# Mutating a nanobody against an SDR family oxidoreductase

The target was an SDR family oxidoreductase from Enterobacteriaceae.

Target sequence: MQQQTSPAKVWFITGAARGIGLSLARQLLARGDTVAATSRTLTSLRQVFGDDNARLLALEVDLVNEVSVQKAINSTIAAFGHIDCVVNNAGYGQQGTIEALTDSELRRNFDVNVFAPLHVLRHALPHMRTRRSGHIFNVASIVGFQGGYAGWGSYVASKFALAGLTETLAAELAELNIRATVVYPGPCAPGSCRRRRWSWPSAQSLIIPKLRPRWTSI

Starting nanobody: QVQLQESGGGLVQPGGSLRLSCSASGSTSGIEEMGWYRQALGKQRELVANIISGFFTDYIDSVKGRFTISRDNAKNMVYLQMNSLKPEDTAVYFCNAIAANPDRPDDGDMYWGQGTQVTVSS

The predicted pose of the binder on its target:
């Protein structure tokens, strides 16, 4: 028997009920891949995906609660047998000057943007290691926030931290045939990129086609 | 609290055009995305288009190439230009905004307008 198919992949995507995570999930489902989509509430996932798609697993996850994340990873493996790709996309922008930010605001921004991705990695990587296969995508920044500008210091810092952790992780995983990639949403104009920013499937170019990189200060 | 007010719905013949507008007022500085949903009679509300961070746009397949979402930040307005309308586009269209909420970062706080009827029939 001869079939001309690309192997379907299983994706675990955080923050998939809205924004870039939703756009990515929809494109992956449309091309025949399987998605475990997380959000804080199941209702938000049902509203955007419906409830009778066998290729989608809707997961209510509190990402800052590591036990909740562990259960979500285990449920994904139980439902689909494995995980090929992880996308750490959930996050939010905390406004406030450095002088005005409270400790609780800063810590919460890091809990969500930095430490929650680490919960996901801690529970997904043992599985990927056993399979000697996988790809981690950590979404670092949204180009529209123009990192380094006044009033966005907590958010910018959290995304730099995630990028640094991802680069170290890539080095640690290289011998295991597992890749780790920092995603900077908003592909550069052709010929103007100074650094590789994007490595996800063609879906990335579909969801961020109009963004201009803002590498200069406002 | 964010308040959303839609306008621009109406009756149109197949192939026609409408432009929906949505004004946002109240505590708008925390809004991370805005969008349009629709609900046809007897069906669940579905996302039609959204605009994320003021310039990333996404659309469901059935409206790609016909609908365009845009935002005027100076006026706190979001628009849905609907061209080449078909009878299956008939629905109540709702403006939606999502504001950041650190306690529910995946979902944020969702706000809805009252809805505006779009009817496409001969």
């Amino acid at each position: 028997m001869q079939q001309q198919t690309s192997p379907a992949k299983v994706w675990f995507i955080t923050g998939a009920a809205r924004g870039i995570g939703l756009s990515l999930a929809r494109q992956l489902l449309a091309r025949g891949d399987t998605v475990a989509a997380t959000s804080r509430t199941l209702t938000s996932l049902r509203q955007v995906f419906g409830d009778d798609n066998a290729r989608l697993l809707a997961l209510e996850v509190d990402l800052v609660n590591e036990v909740s994340v562990q259960k979500a990873i285990n449920s994904t493996i139980a439902a689909f047998g494995h995980i090929d790709c992880v996308v750490n996309n959930a996050g939010y922008g905390q406004q406030g000057t450095i002088e005005a930010l409270t400790d609780s605001e800063l810590r919460r921004n890091f809990d969500v943007n930095v430490f929650a991705p680490l919960h996901v990695l801690r529970h997904a990587l043992p599985h990927m290691r056993t399979r000697r296969s996988g790809h981690i995508f950590n979404v670092a920044s949204i180009v529209g926030f123009q990192g380094g500008y006044a009033g966005w210091g907590s958010y910018v810092a959290s995304k730099f931290a995630l990028a640094g952790l991802t680069e170290t992780l890539a080095a640690e995983l290289a011998e295991l045939n597992i890749r780790a990639t920092v995603v900077y949403p908003g592909p550069c104009a052709p010929g103007s990129c100074r650094r590789r920013r994007w490595s996800w499937p063609s879906a990335q170019s579909l969801i961020i086609p109009k963004l201009r990189p803002r590498w200069t200060s406002i | 609290q964010v308040q959303l007010q839609e306008s621009g719905g109406g009756l149109v013949q197949p192939g026609g055009s409408l432009r929906l507008s949505c004004s946002a007022s109240g505590s708008t500085s925390g809004i991370e995305e805005m969008g349009w949903y629709r609900q046809a009679l007897g069906k669940q509300r579905e996302l039609v288009a959204n605009i994320i961070s003021g310039f990333f746009t996404d659309y469901i397949d059935s409206v790609k190439g016909r609908f365009t979402i845009s935002r005027d930040n100076a006026k706190n307005m979001v628009y849905l230009q609907m061209n080449s309308l078909k009878p299956e586009d008939t629905a109540v269209y709702f403006c939606n905004a999502i504001a950041a909420n650190p306690d529910r970062p995946d979902d944020g706080d969702m706000y809805w307008g009252q809805g505006t009827q779009v009817t496409v029939s001969s």

All structures and binding outcomes here were computed by a model, and none was measured in the lab.

1. Phe56Leu, in the nanobody's CDR2, left predicted affinity about the same. The phenylalanine had rested against target Pro185 and Gly186, whereas the smaller leucine lay against target Ile20 and Trp198. Nanobody Glu33 also lost its salt bridge to target Arg18. The new hydrophobic contacts may have offset these losses. The starting design remained the reference, the best design so far and the basis for the next mutant.

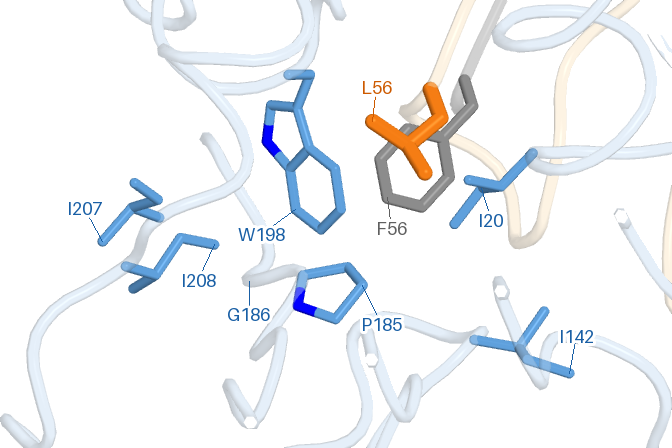
Phe56Leu near target Ile20, Pro185, Gly186 and Trp198, with the old side chain gray, the new one orange and target residues blue. Here and below, any dashes link polar atoms that lie close in one sampled model; the description keeps to bonds found in a majority of the models.

2. Ile52Val, also in CDR2, was predicted to strengthen binding. Valine, one carbon smaller, kept the contact with target Gly19 and added one with Ile142. Nanobody Phe56 left target Pro185 and met Ser23, while nanobody Arg104 settled against target Arg40. Trimming the side chain may have let the surfaces fit more closely. This mutant became the reference.

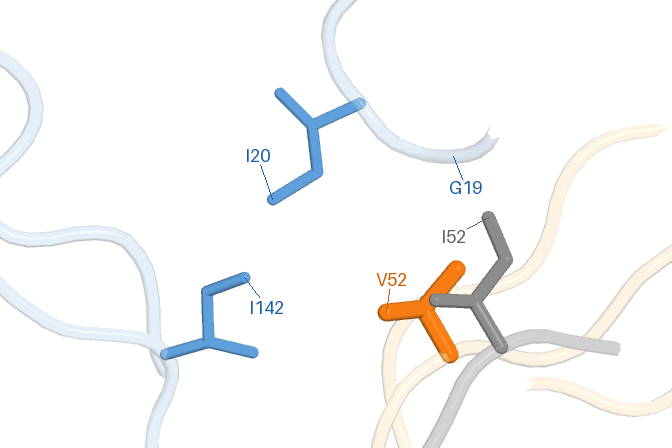
Ile52Val beside target Gly19, Ile20 and Ile142.

3. Phe56Leu, now on the Val52 background, was expected to reduce affinity sharply. In the reference, the ring lay against target Ile20, Ser23 and Trp198. With leucine, the model could not place the nanobody reliably. The same mutation had been tolerated earlier, which suggests that the fit with Val52 depended more on the broad aromatic ring.

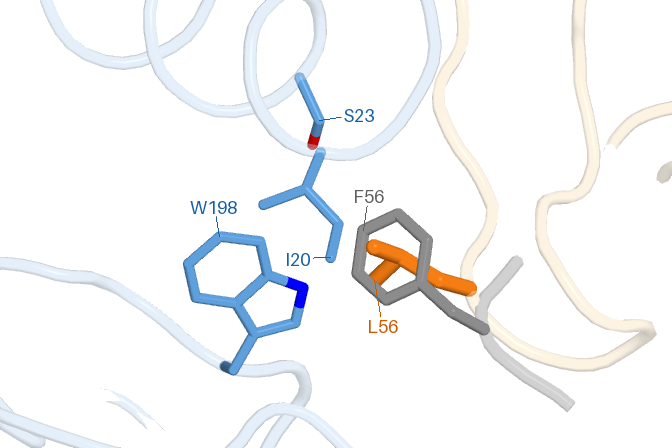
Phe56Leu with target Ile20, Ser23 and Trp198.

4. Arg104Glu and Asp106Ser, both in CDR3, made the nanobody far less likely to bind, by the model. Arg104 had leaned on target Arg40. Asp106 had sat against target Gly15 and Ser39, with hydrogen bonds from its own backbone to target Arg18 and to the backbone of target Arg40. No dependable binding position emerged for the mutant. Disturbing that polar network is a plausible cause, but the two mutations were not separated.

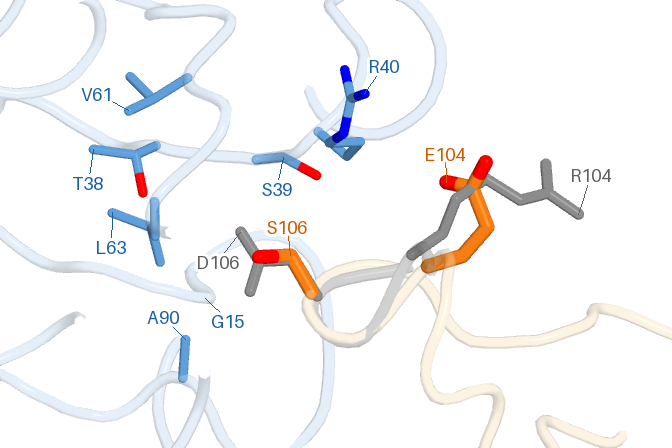
Arg104Glu and Asp106Ser near target Gly15, Ser39 and Arg40.

5. Glu33Asn in CDR1, Tyr59Asp in CDR2 and Ile98Met in CDR3 together lowered predicted affinity greatly. Glu33 had hydrogen-bonded to the backbone of target Gly19, Ile98 had touched target Arg18, and Tyr59 had no consistent partner. The mutant complex was too uncertain to interpret. Removing a negative charge near target Arg18 may have mattered, though any of the three mutations could have contributed.

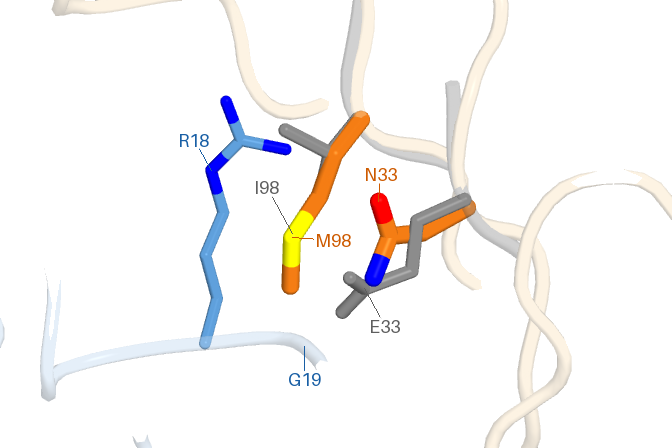
Glu33Asn and Ile98Met, overlaid on the reference pose, with target Arg18 and Gly19.

6. Ser53Val, in CDR2, was predicted to weaken binding severely. The serine had only grazed target Ile142 and Val143, and the valine mutant found no convincing placement. Such light contacts do not explain so large an effect, although a branched side chain might have strained the loop. Hydrophobic neighbors were no guarantee that a hydrophobic residue would fit.

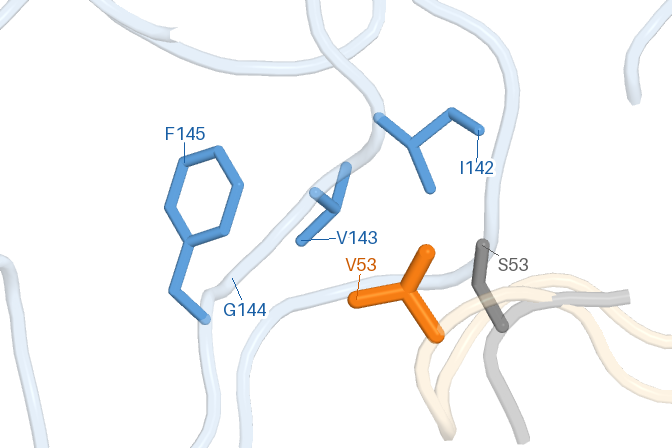
Ser53Val beside target Ile142, Val143, Gly144 and Phe145.

7. Phe55Trp in CDR2 and Asp103Arg in CDR3 were expected to enhance affinity. Phe55 had covered target Val143, Gly186 and Pro187, while tryptophan spread across Pro185, Gly186, Pro187 and Trp198. Position 103 only brushed target Arg40 and Arg108, before and after. Proline and glycine offer a good surface for a large flat ring, so the tryptophan is a plausible contributor, but neither mutation was tested alone. Both were carried into the new reference.

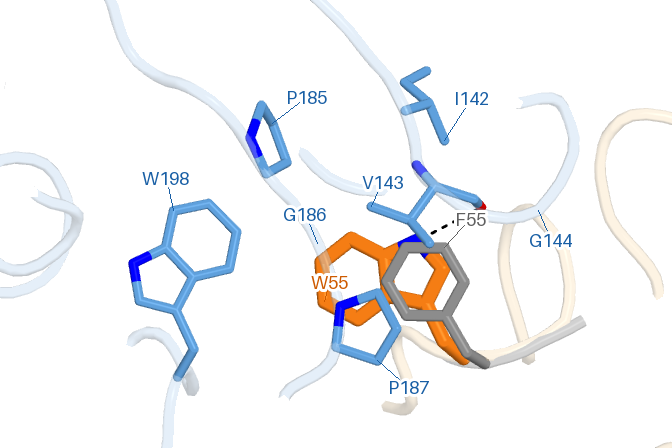
Phe55Trp with target Val143, Pro185, Gly186, Pro187 and Trp198.

8. With Glu32Asp in CDR1 and Ser53Gly in CDR2, predicted affinity decreased steeply. The shorter aspartate kept the salt bridge to target Arg18 but lost the contact with target Tyr92 and the hydrogen bond to the Gly93 backbone. Glycine gave up the serine's faint contacts with target Gly144 and Phe145. Nanobody Ser29 also lost its bond to target Gln95, and Trp55 parted from target Trp198. Shorter reach, a looser CDR2 or both may have been responsible.

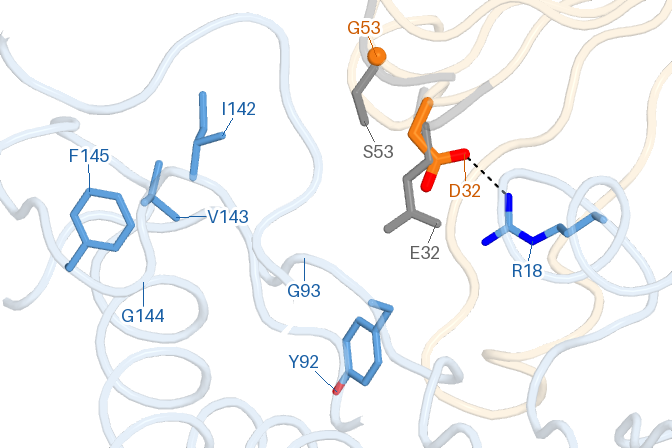
Glu32Asp and Ser53Gly with target Arg18, Tyr92, Gly93, Gly144 and Phe145.

9. Glu32Val with Phe56Leu was much less likely to bind, by the model. Valine could supply neither the glutamate's salt bridge to target Arg18 nor its hydrogen bond to target Gly93. Leucine replaced a ring that had lain against target Ile20, Ser23 and Trp200. The model gave no trustworthy arrangement of the complex, and each mutation's share remained unknown.

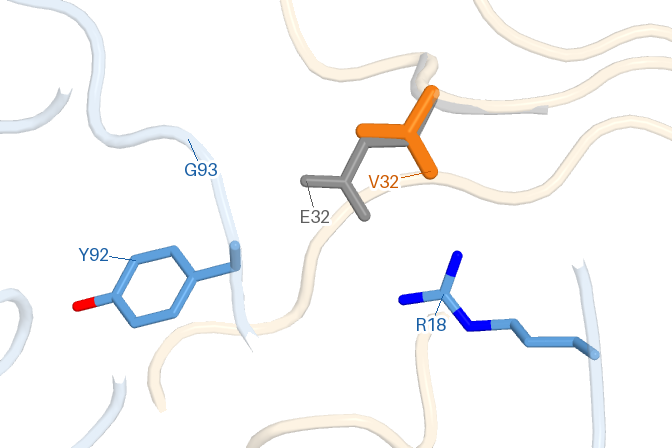
Glu32Val, overlaid on the reference pose, with target Arg18, Tyr92 and Gly93.

10. Ser29Asn in CDR1 and Arg104Asp in CDR3 made little difference to predicted binding. Position 29 traded a hydrogen bond with target Gln95 for simple contact. Asp104 rested against target Arg40, which the arginine had only skimmed, but formed no salt bridge despite the opposite charges. Among other shifts, nanobody Trp55 exchanged target Trp198 for Ile20, and nanobody Asp107 lost its bond to the backbone of target Thr41. Gains and losses apparently balanced, and the reference stayed.

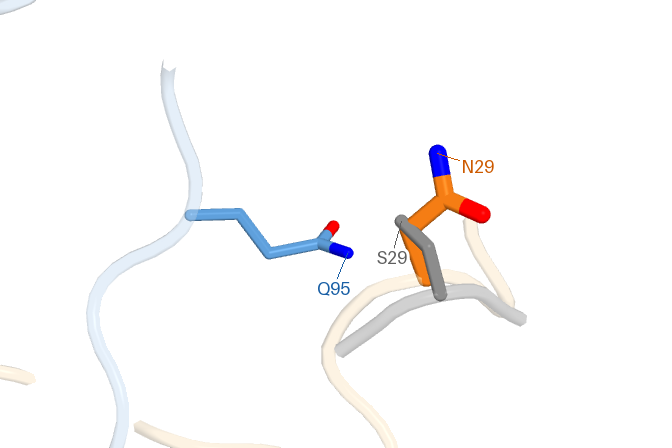
Ser29Asn beside target Gln95.

11. Phe56Leu alone, on the reference containing Trp55, was predicted to weaken binding greatly. Leucine kept target Ile20 and reached Trp198, but lost the ring's contacts with Ser23 and Trp200. Further away, nanobody Glu32 let go of target Tyr92 and Gly93, and Trp55 left target Pro185. A new contact between nanobody Leu47 and target Val48 apparently could not make up for disruption in both CDR1 and CDR2.

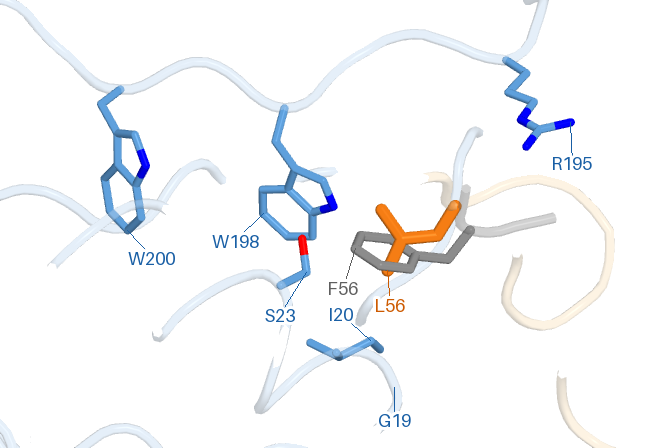
Phe56Leu among target Ile20, Ser23, Trp198 and Trp200.

12. Ser53Asn in CDR2 and Pro105Glu in CDR3 left expected affinity essentially unchanged. Asn53 had no lasting target contact. Pro105 had touched target Tyr92 and Val112 and bonded through its backbone to Arg18. Glutamate instead formed a salt bridge with target Arg108, bonded to the backbone of target Leu63, and lay against Arg40, Val64 and Val112. It also came close to the negatively charged target Asp62, and that repulsion, along with the lost contacts, may have cancelled the gains. Neither mutation was kept.

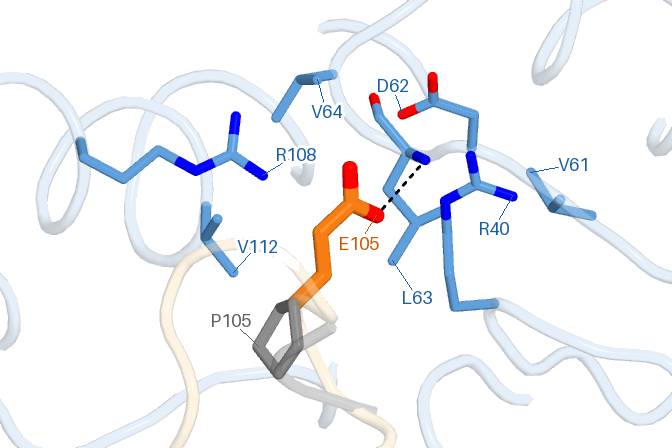
Pro105Glu with target Arg40, Asp62, Leu63, Val64, Arg108 and Val112.

13. Glu32Asp, Glu33Asp and Phe56Leu together increased predicted affinity. Asp32 lost the glutamate's interactions and only grazed target Arg18, while Asp33 settled against that arginine and kept the bond to the backbone of target Gly19. Leu56 held target Ile20 and Ser23 but not Trp200. The nanobody shifted, so that its framework residues Tyr37 and Leu47 met target Arg26, the tyrosine through a hydrogen bond, and its Asp58 bonded to target Gln27. These helix contacts may have outweighed losses at nanobody Ser29, Trp55 and Ile98. Glu32Asp and Phe56Leu had both appeared in much poorer mutants, so their effect seemed to depend on context, and Glu33Asp was never isolated. The triple mutant became the reference.

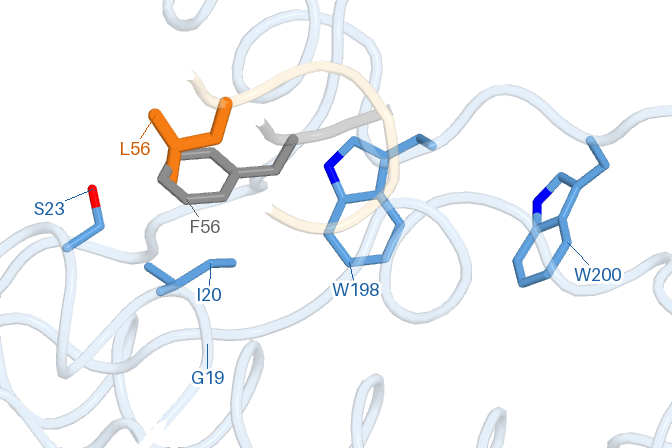
Phe56Leu with target Gly19, Ile20, Ser23, Trp198 and Trp200.

14. Asp33Glu and Leu56Arg were expected to reduce affinity by a wide margin. Glu33 formed a salt bridge with target Arg18 but lacked the bond to Gly19. Arg56 made only glancing contact with target Ile20, Ala140, Tyr155 and Pro185, and the nanobody adopted a different pose. A charged side chain probably suited the spot beside target Ile20 less well than leucine, though the longer acid may also have contributed.

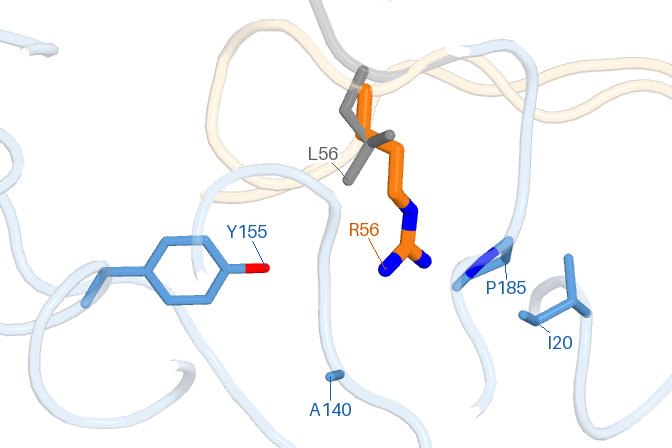
Leu56Arg, with the previous nanobody overlaid on the new pose, near target Ile20, Ala140, Tyr155 and Pro185.

15. Asp107Ser, in CDR3, caused a large drop in predicted affinity. The aspartate had hydrogen-bonded to target Ser39, Thr41 and Ser44 and to the backbone of Arg40 and Thr41. Serine merely brushed target Arg18, Ser39 and Ser44. Nanobody Tyr37 and Asp58 also lost their bonds to the target helix. A carboxylate can accept hydrogen bonds from several directions, and a small hydroxyl apparently could not replace it as an anchor.

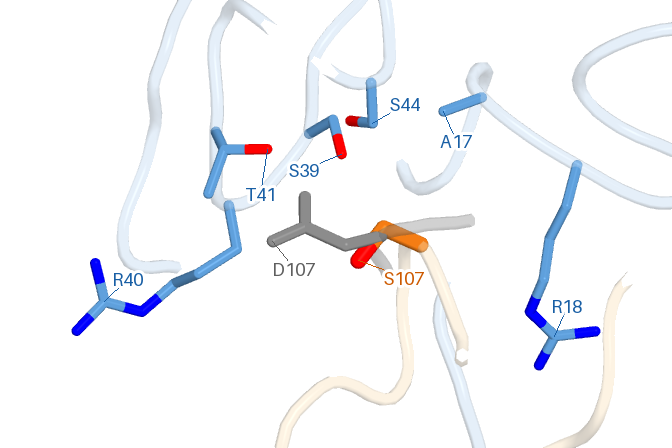
Asp107Ser beside target Arg18, Ser39, Arg40, Thr41 and Ser44.

16. Gly108Ala and Asp109Ser, in CDR3, made binding far less likely, by the model. The backbone of nanobody Gly108 had bonded to target Ser44 and Gln47, whereas alanine lay against target Ala17 and Arg18. Position 109 had no regular partner in either form. Backbone bonds from nanobody Arg103 to target Arg108 and from nanobody Asp106 to target Ser39 also disappeared. The loop may have needed glycine's flexibility, although an indirect role for Asp109 could not be excluded. The reference was retained.

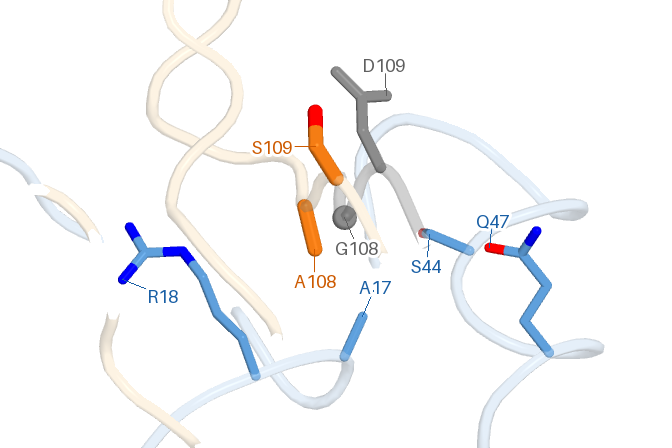
Gly108Ala and Asp109Ser with target Ala17, Arg18, Ser44 and Gln47.

The best design overall was mutant 13, which carried Glu32Asp, Glu33Asp, Ile52Val, Phe55Trp, Phe56Leu and Asp103Arg. It was predicted to bind far better than the starting nanobody, and its interface was modelled with confidence.

Final nanobody: QVQLQESGGGLVQPGGSLRLSCSASGSTSGIDDMGWYRQALGKQRELVANIVSGWLTDYIDSVKGRFTISRDNAKNMVYLQMNSLKPEDTAVYFCNAIAANPRRPDDGDMYWGQGTQVTVSS

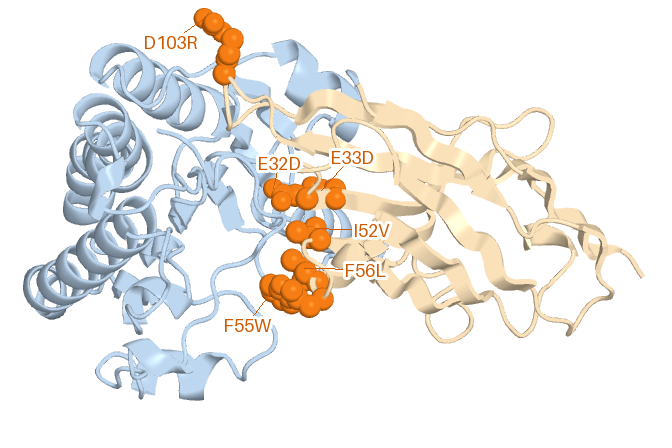
The whole final complex, with the target pale blue, the nanobody pale orange and side chains that differ from the start as orange spheres.

Against this target, the predictions favored a polar anchor in CDR3. Nanobody Asp107 had the clearest support, with its carboxylate among the hydroxyls of target Ser39, Thr41 and Ser44. Its neighbors Asp106 and Gly108 added backbone hydrogen bonds. In CDR1, every improved design kept acidic residues at positions 32 and 33, near target Arg18.

In CDR2, the predictions favored a compact valine at position 52 against target Gly19, an aromatic ring at 55 over target Pro185 to Pro187, and a hydrophobic residue at 56 beside target Ile20. Once Val52 was present, leucine at 56 was favored only alongside aspartates at 32 and 33. In that pose, nanobody Tyr37, Leu47 and Asp58 engaged the target helix bearing Ser23, Arg26 and Gln27.

The predictions argued against serine at nanobody position 107 and valine at 53. With less certainty, because these mutations came in combinations, they also disfavored removing the acids at 32, 33 or 106, placing arginine at 56 and enlarging Gly108.